The target is a transposase from Campylobacter.

Target sequence: MVNLIKELEDIKVASEDEIFNLVCELIPQTKYILDNEKGMGKNLAIYLFPIFYYSKDKNYKEIISFLGLTPTIYESGTSVKKRTKIDKKGSNLVRKALFMSALSCVRFNPKFKDFYERLLSNGKPKKVALIAVCNKMIRHLKNKYFRYE

Starting binder sequence: MKKKEKIAKKAKKFMKKFRKKNEKLYEKAKKSDDKEVRLEFIFDIAEAQAEFSEEIDIFKKKLK

Here is the predicted structure of the unmutated complex.
Amino acid sequence: MVNLIKELEDIKVASEDEIFNLVCELIPQTKYILDNEKGMGKNLAIYLFPIFYYSKDKNYKEIISFLGLTPTIYESGTSVKKRTKIDKKGSNLVRKALFMSALSCVRFNPKFKDFYERLLSNGKPKKVALIAVCNKMIRHLKNKYFRYE
Amino acid sequence: MKKKEKIAKKAKKFMKKFRKKNEKLYEKAKKSDDKEVRLEFIFDIAEAQAEFSEEIDIFKKKLK
Repeated sequence: MVNLIKELEDIKVASEDEIFNLVCELIPQTKYILDNEKGMGKNLAIYLFPIFYYSKDKNYKEIISFLGLTPTIYESGTSVKKRTKIDKKGSNLVRKALFMSALSCVRFNPKFKDFYERLLSNGKPKKVALIAVCNKMIRHLKNKYFRYE
Repeated sequence: MKKKEKIAKKAKKFMKKFRKKNEKLYEKAKKSDDKEVRLEFIFDIAEAQAEFSEEIDIFKKKLK
């Protein structure tokens, strides 16, 4: 029993490390970003950073749109009109990783913490404020680390 | 002999299935010279990893 639980955990960790190494190989700035952005970790890098590289011709608003993170789409349902090579499952995984990273960023990253707290003080529901943090994270990452000039 | 032994058998079978699928995906990603194609395999690998991680957490809880 104990040996199997450890084996399961070891495989999980090793697999995450393999994916992360491949992401770092294809997107060299990955480690630099994680070192400089508190609250952002390997899971965010695995699921989100390939999106920025794959969609390098798109601005951050287009990326937000096809991930289904616009406030209008979120409030009125989940109808995503534009399709990319990312299917519905991939989009859900990216949103989950981004949301979990946003929870960490509002605790440990002063920029996102201050933004989140302002939204709460203005009466925004917590979930709405966290989605706004997700959008700000995409804008920040795209503009600072994934510019193509 | 217990319910936990049946769960352990299922967990071992699931690990083997994941390793085979993962090896195939990594082989495909490594064979391509096209960076865009390699990045698309990252989405497939990440999806397989997410499914594996969810099932692992379920097995861990049942085996404790």

All structures and binding effects here are computed predictions, not experimental findings.

## Variant 1

How does p.Glu36Asp + p.Ala50Asn affect binding to the target?

Prediction: Unfavourably; binding suffers. In the binder's helix 2, position 36 loses its faint contact with target Tyr54 and Lys56, while Asn50 keeps alanine's contact with target Leu93. A polar amide may suit that leucine poorly, but neither edit is isolated. Edits carry forward only when they improve on the baseline, here the starting design.

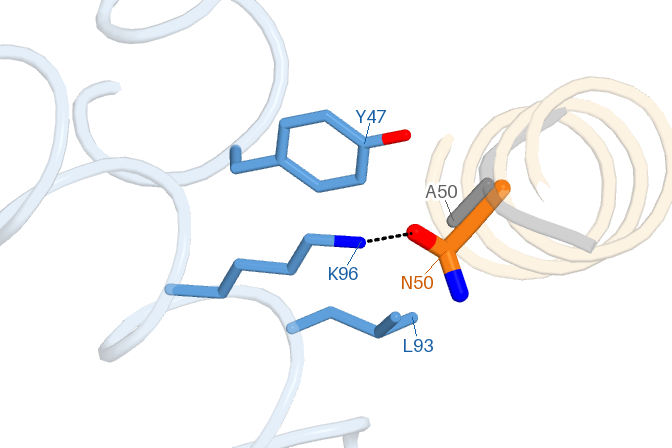
Close-up of p.Ala50Asn with target Tyr47, Leu93 and Lys96 (old side chain gray, new orange, target residues blue). These views use one predicted model apiece and draw its polar contacts as dashes; only those that persist from model to model count as bonds in the text.

## Variant 2

Does p.Phe18Thr + p.Phe52Trp + p.Ser53Asp cost affinity?

Prediction: Yes, much affinity is lost, and no reliable pose emerges. In the baseline, binder Phe18 (helix 1) and Phe52 (helix 2) both touch target Ile11, and binder Ser53 hydrogen-bonds to target Lys12. Reshaping both aromatics may spoil a shared hydrophobic patch.

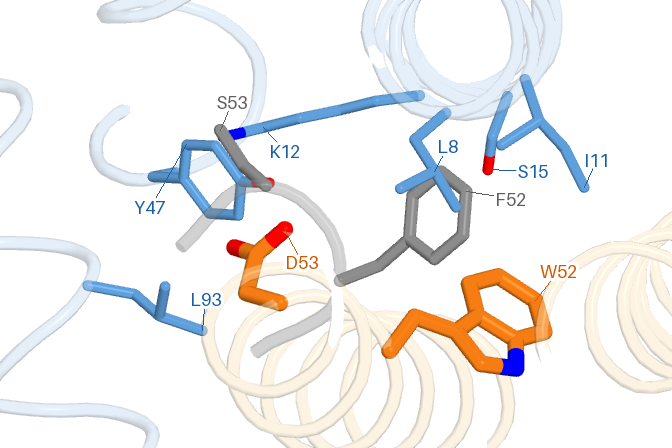
Close-up of p.Phe52Trp + p.Ser53Asp with target Leu8, Ile11, Lys12 and Ser15.

## Variant 3

Is p.Met15Phe + p.Glu40Lys likely to make the binder stickier?

Prediction: No, likely less sticky. Binder Met15 (helix 1) lies against target Leu4, Glu7, Leu8 and Ile11; phenylalanine meets Ile11 and Ser15 instead, in a shifted pose. Reversing the charge at binder position 40 (helix 2) removes a salt bridge to target Lys85. Either could be responsible.

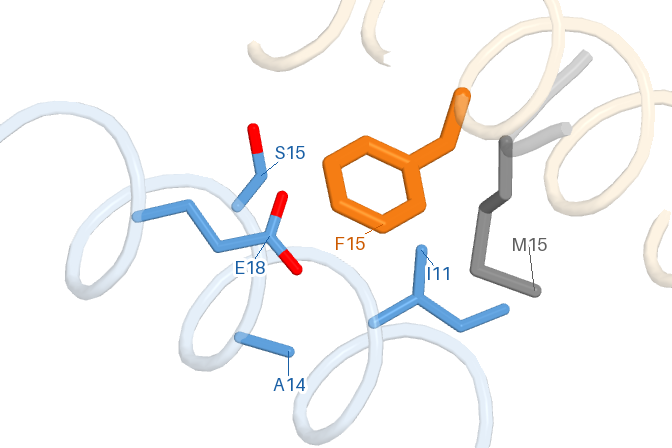
Close-up of p.Met15Phe with target Ile11 and Ser15, the old binder overlaid on the new pose.

## Variant 4

Would p.Arg38Trp improve on the baseline?

Prediction: No, it is a step backward, with an uncertain pose. Binder Arg38 (helix 2) pairs with target Glu25 and rests on Leu26. A rigid, uncharged ring probably replaces that flexible cation poorly.

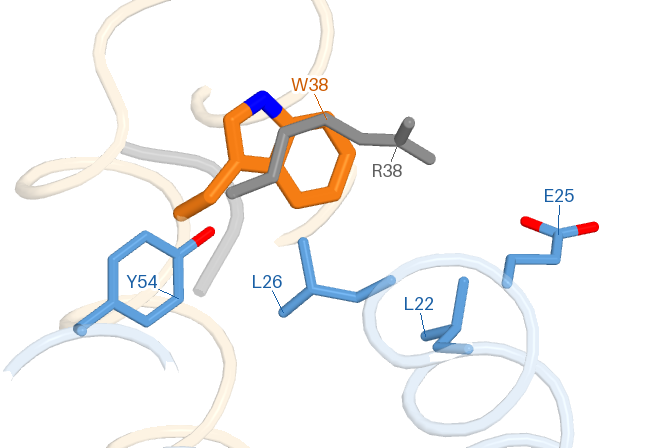
Close-up of p.Arg38Trp with target Glu25 and Leu26.

## Variant 5

What effect does p.Lys4Ser have on binding?

Prediction: Neutral; binding is essentially unaltered. Binder Lys4, early in helix 1, only grazes target Met1, so little seems to be lost when serine makes no lasting contact.

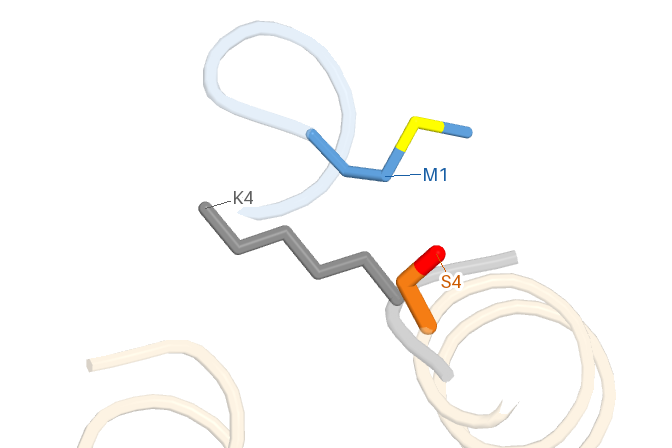
Close-up of p.Lys4Ser with target Met1.

## Variant 6

Does the p.Arg38Phe + p.Phe43Asp + p.Phe52Tyr variant lose affinity?

Prediction: Yes, affinity falls, and the binder cannot be placed confidently. All three edits lie in helix 2. Besides removing the charge facing target Glu25 and adding a hydroxyl near Ile11, they put a carboxylate where a ring met target Pro50, Ile51 and Ile86. Any could contribute.

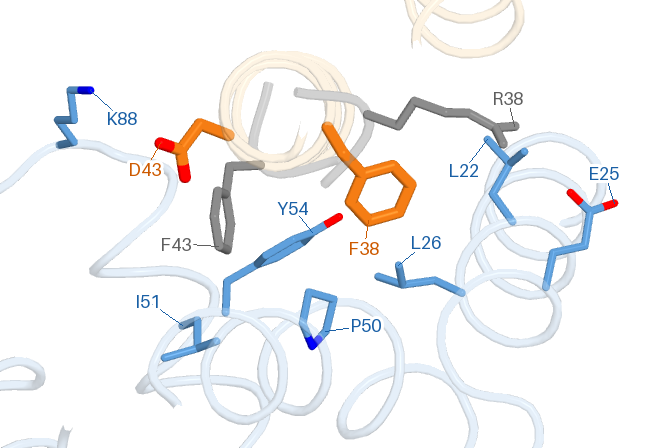
Close-up of p.Arg38Phe + p.Phe43Asp with target Glu25, Leu26, Pro50 and Ile51.

## Variant 7

Should p.Ala11Val + p.Lys35Phe + p.Ile56Val make the binder stickier?

Prediction: No, likely far less sticky, with no dependable pose. Binder Ala11 (helix 1), close to target Leu4, grows bulkier. In helix 2, a ring replaces the lysine that hydrogen-bonds to target Leu26's backbone, and the side chain against target Leu8 and Lys12 shortens. The effects cannot be separated.

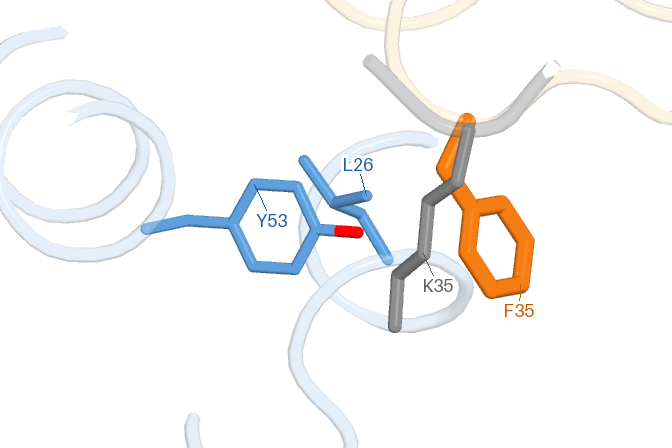
Close-up of p.Lys35Phe with target Leu26 and Tyr53.

## Variant 8

Is p.Ile42Glu an improvement on the baseline?

Prediction: No, a large step backward, and the pose is unresolved. Binder Ile42 (helix 2) nestles against target Leu22, Val23 and Leu26. Burying a charge among these hydrocarbons probably costs hydration with nothing in return.

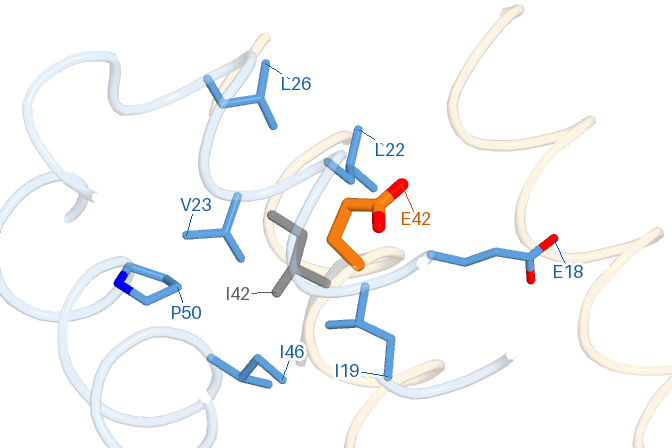
Close-up of p.Ile42Glu with target Leu22, Val23 and Leu26, the variant overlaid on the earlier pose.

## Variant 9

How does p.Asn22His + p.Leu39Ile + p.Lys64His affect binding?

Prediction: Favourably; binding improves. Binder Asn22 (helix 1) only brushes target Ser15 and Glu18, whereas histidine touches and hydrogen-bonds to both. Binder Ile39 (helix 2) trades target Pro50 for Tyr54, and terminal position 64 stays out of contact. Binder Lys30 also gains a salt bridge to target Glu25. The histidine bonds plausibly help, though credit is uncertain. All three edits join the baseline.

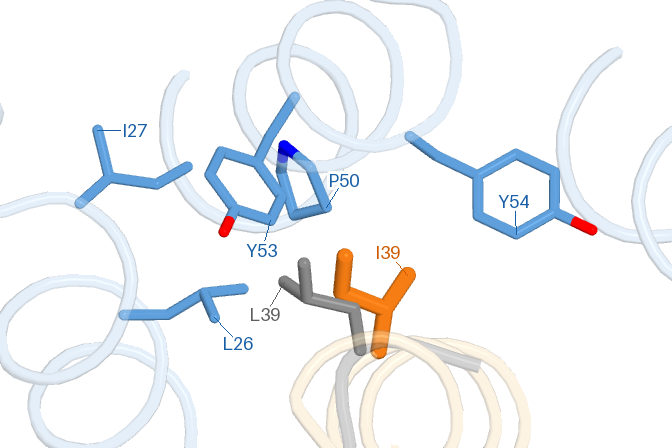
Close-up of p.Leu39Ile with target Leu26, Pro50, Tyr53 and Tyr54.

## Variant 10

Does p.Lys4Leu + p.Met15Asp cost affinity?

Prediction: Yes, a great deal. In helix 1, binder Leu4 settles against target Met1, but Asp15 keeps only target Ile11, giving up Glu7 and Leu8. A short acid seems ill suited to a hydrophobic patch bordered by glutamate.

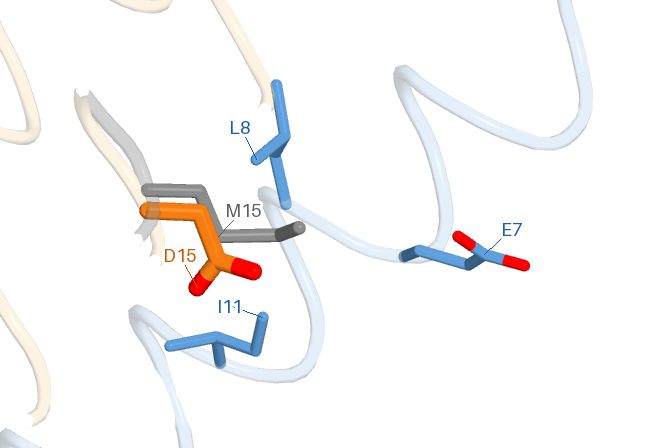
Close-up of p.Met15Asp with target Glu7, Leu8 and Ile11.

## Variant 11

Is p.Lys30Met + p.Ile56Asp likely to make the binder stickier?

Prediction: No, likely much less sticky. Binder Met30 (helix 1) still touches target Leu22 but cannot pair with Glu25. Binder Asp56 (helix 2) abandons target Leu8 and Lys12 and sits near Glu9, which probably repels it.

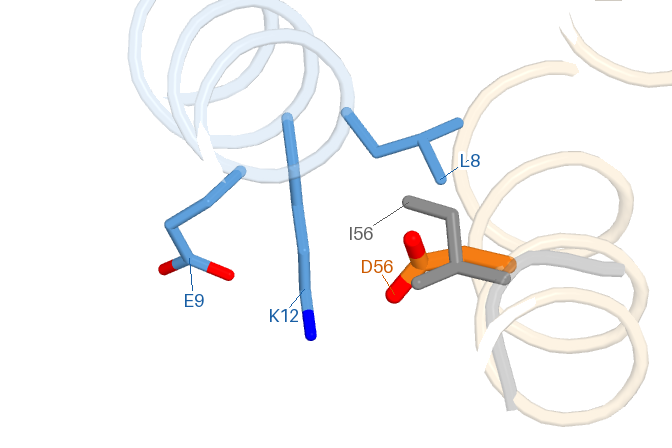
Close-up of p.Ile56Asp with target Leu8, Glu9 and Lys12.

## Variant 12

Would p.Phe52Met improve on the baseline?

Prediction: No, a step backward. Binder Phe52 (helix 2) now spans target Leu8, Ile11 and Lys12; methionine misses Leu8. The ring's shape appears to matter beyond hydrophobicity.

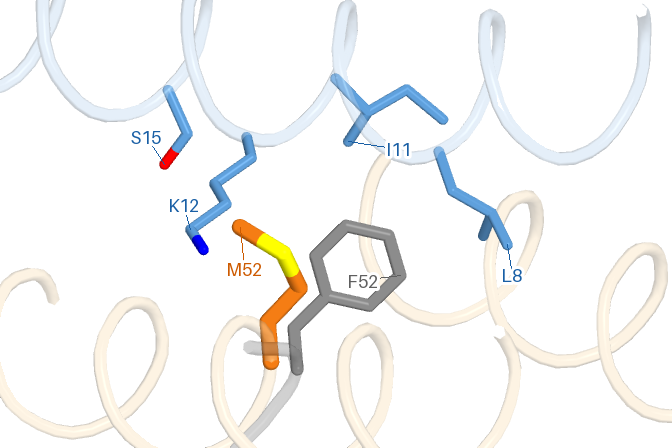
Close-up of p.Phe52Met with target Leu8, Ile11 and Lys12.

## Variant 13

What effect does p.Ala8Glu have on binding?

Prediction: Favourable; binding improves. Binder Ala8 (helix 1) touches only target Met1, while glutamate also reaches Leu4, and binder Phe14 gains contact with target Leu8. No salt bridge appears, so extra packing may explain it. The edit joins the baseline.

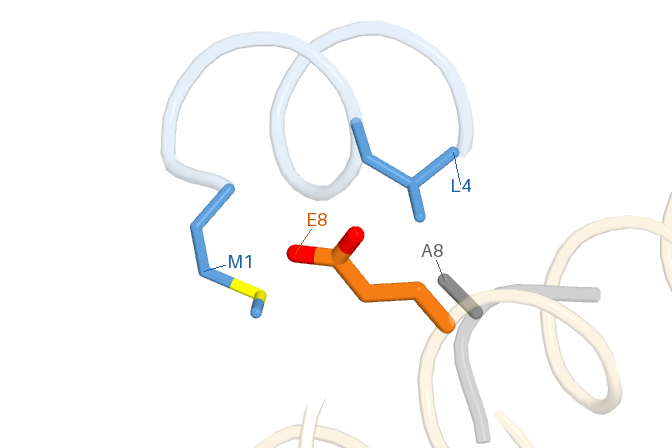
Close-up of p.Ala8Glu with target Met1 and Leu4.

## Variant 14

Does the p.Phe14Leu + p.Phe52Trp + p.Phe59Lys variant lose affinity?

Prediction: Yes, heavily, and no trustworthy pose is found. These binder phenylalanines, from both helices, converge on target Leu8, with Phe59 also covering Leu4 and Ile5. Shrinking one, enlarging another and charging the third probably disrupts the cluster.

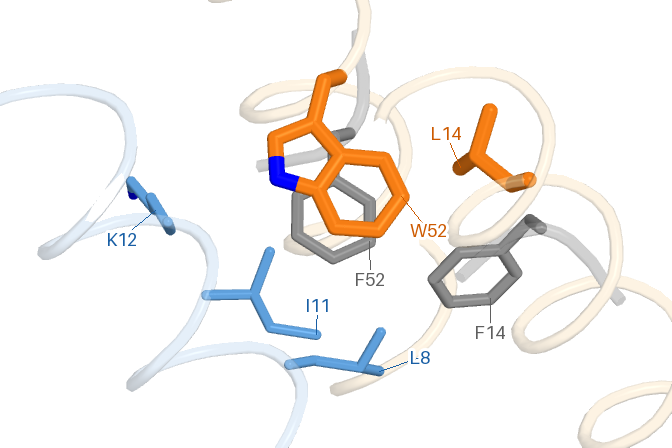
Close-up of p.Phe52Trp + p.Phe14Leu with target Leu8, Ile11 and Lys12.

## Variant 15

Should p.Lys4His + p.Lys60Tyr make the binder stickier?

Prediction: No, likely less sticky. Binder position 4 still touches target Met1. Late in helix 2, Tyr60 swaps a salt bridge to target Glu9 for a hydrogen bond and meets target Ile5, which binder Phe59 loses. The new ring may crowd its neighbour, though that is unproven.

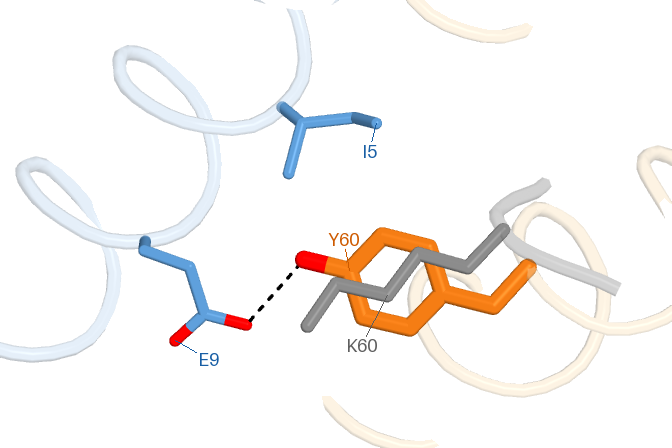
Close-up of p.Lys60Tyr with target Ile5 and Glu9.

## Variant 16

Is p.Lys35Tyr an improvement on the baseline?

Prediction: No, roughly equal. Binder position 35 (helix 2) keeps target Tyr53 and loses Leu26. An aromatic seems tolerable here, hinting that variant 7 suffered from its other edits.

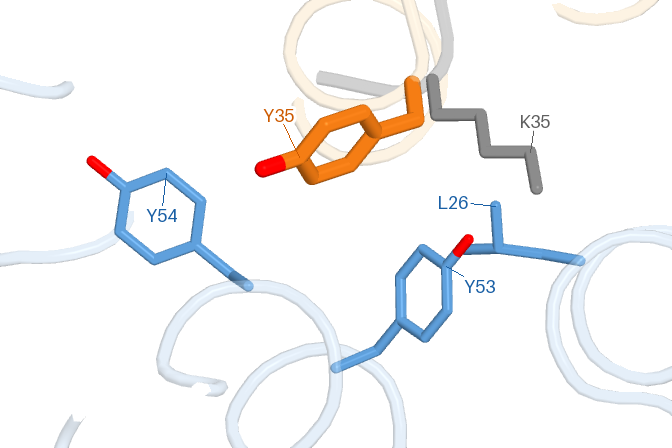
Close-up of p.Lys35Tyr with target Leu26 and Tyr53.

## Variant 17

How does p.Ile45Met + p.Lys60Thr affect binding?

Prediction: Favourably; binding improves. In helix 2, binder Ile45 touches target Ile19, and the longer methionine adds Leu22, a plausible source of the gain. Binder Thr60 just skims target Ile5, so the salt bridge to Glu9 appears dispensable. Both edits join the baseline.

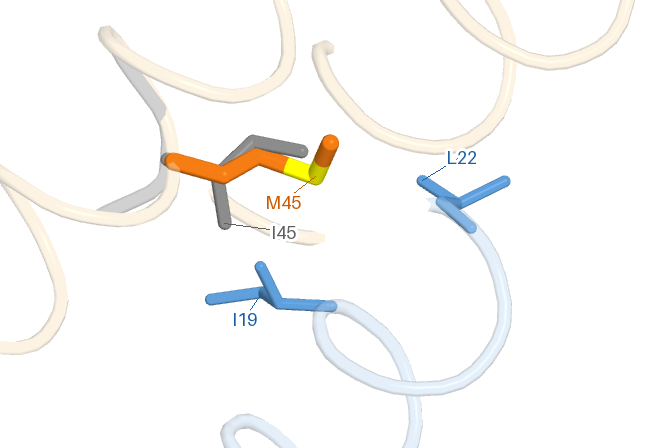
Close-up of p.Ile45Met with target Ile19 and Leu22.

## Variant 18

Does p.Glu8Ala + p.Ala46Gly cost affinity?

Prediction: No, affinity is about preserved. Binder position 8 moves its contact from target Leu4 to Met1. Binder Gly46 (helix 2) loses its packing against target Tyr47 but keeps the backbone hydrogen bond. The contacts do not explain why undoing an earlier gain costs nothing evident.

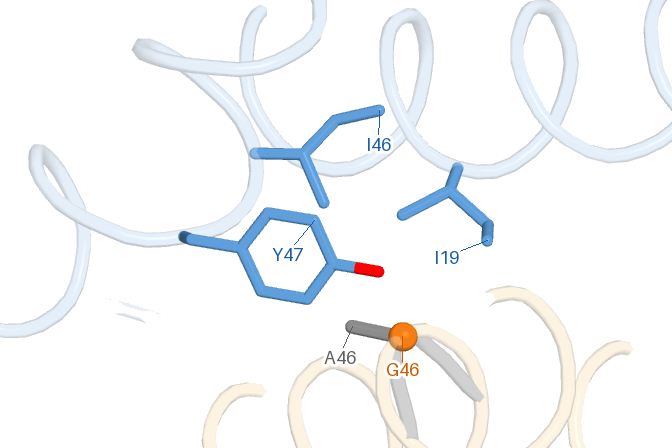
Close-up of p.Ala46Gly with target Ile19, Ile46 and Tyr47.

## Variant 19

Is p.Ala29Leu likely to make the binder stickier?

Prediction: No, likely far less sticky. Binder Ala29 (helix 1) scarcely reaches target Leu22, and leucine makes no stable target contact. Other contacts rearrange, with losses at target Leu8, Ile11 and Ser15. The added bulk may disturb how the binder's helices fit together.

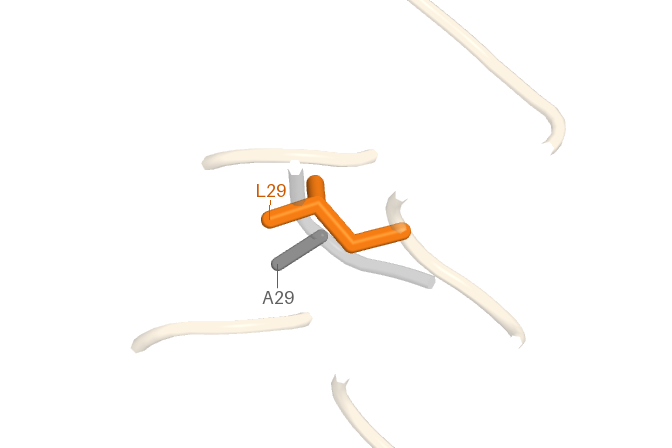
Close-up of p.Ala29Leu, the old binder overlaid on the new pose, with no target residue near enough to draw.

## What the target wants

The best design is variant 17, carrying p.Ala8Glu + p.Asn22His + p.Leu39Ile + p.Ile45Met + p.Lys60Thr + p.Lys64His. It has a confidently modelled interface and is predicted to bind far better than the start.

Final binder sequence: MKKKEKIEKKAKKFMKKFRKKHEKLYEKAKKSDDKEVRIEFIFDMAEAQAEFSEEIDIFTKKLH

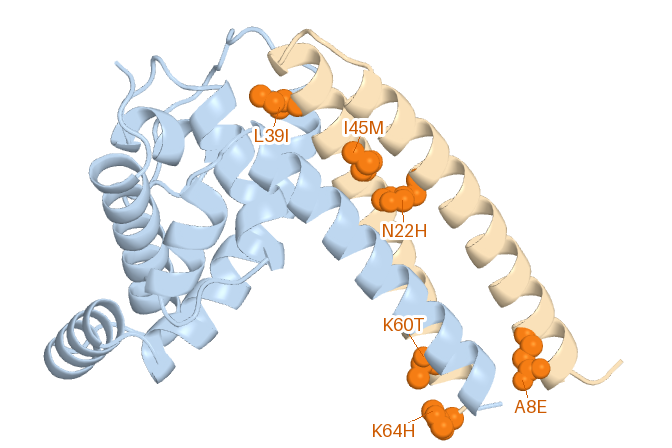
The final complex, with the target pale blue, the binder pale orange and side chains that differ from the start as orange spheres.

The predictions favor hydrophobic cover along the target's first helices. Binder Phe14, Met15, Phe18, Phe52, Ile56 and Phe59 cover the patch around target Leu4, Leu8 and Ile11, with phenylalanine the best residue tried at 52. Binder Ile39, Ile42 and Met45 cover target Ile19, Leu22 and Leu26, while binder Phe43 meets target Pro50, Ile51 and Ile86.

Polar partners border this core: binder His22 with target Glu18, binder Lys30 with target Glu25, and binder Asp44 and Glu47 with target Lys89. Binder positions 4 and 35 tolerate some change.

The predictions disfavor bulk at binder position 29, aromatics at 38 and acids in the hydrophobic core. That last warning is clearest at 42, and is suggested by combined edits at 15, 43 and 56.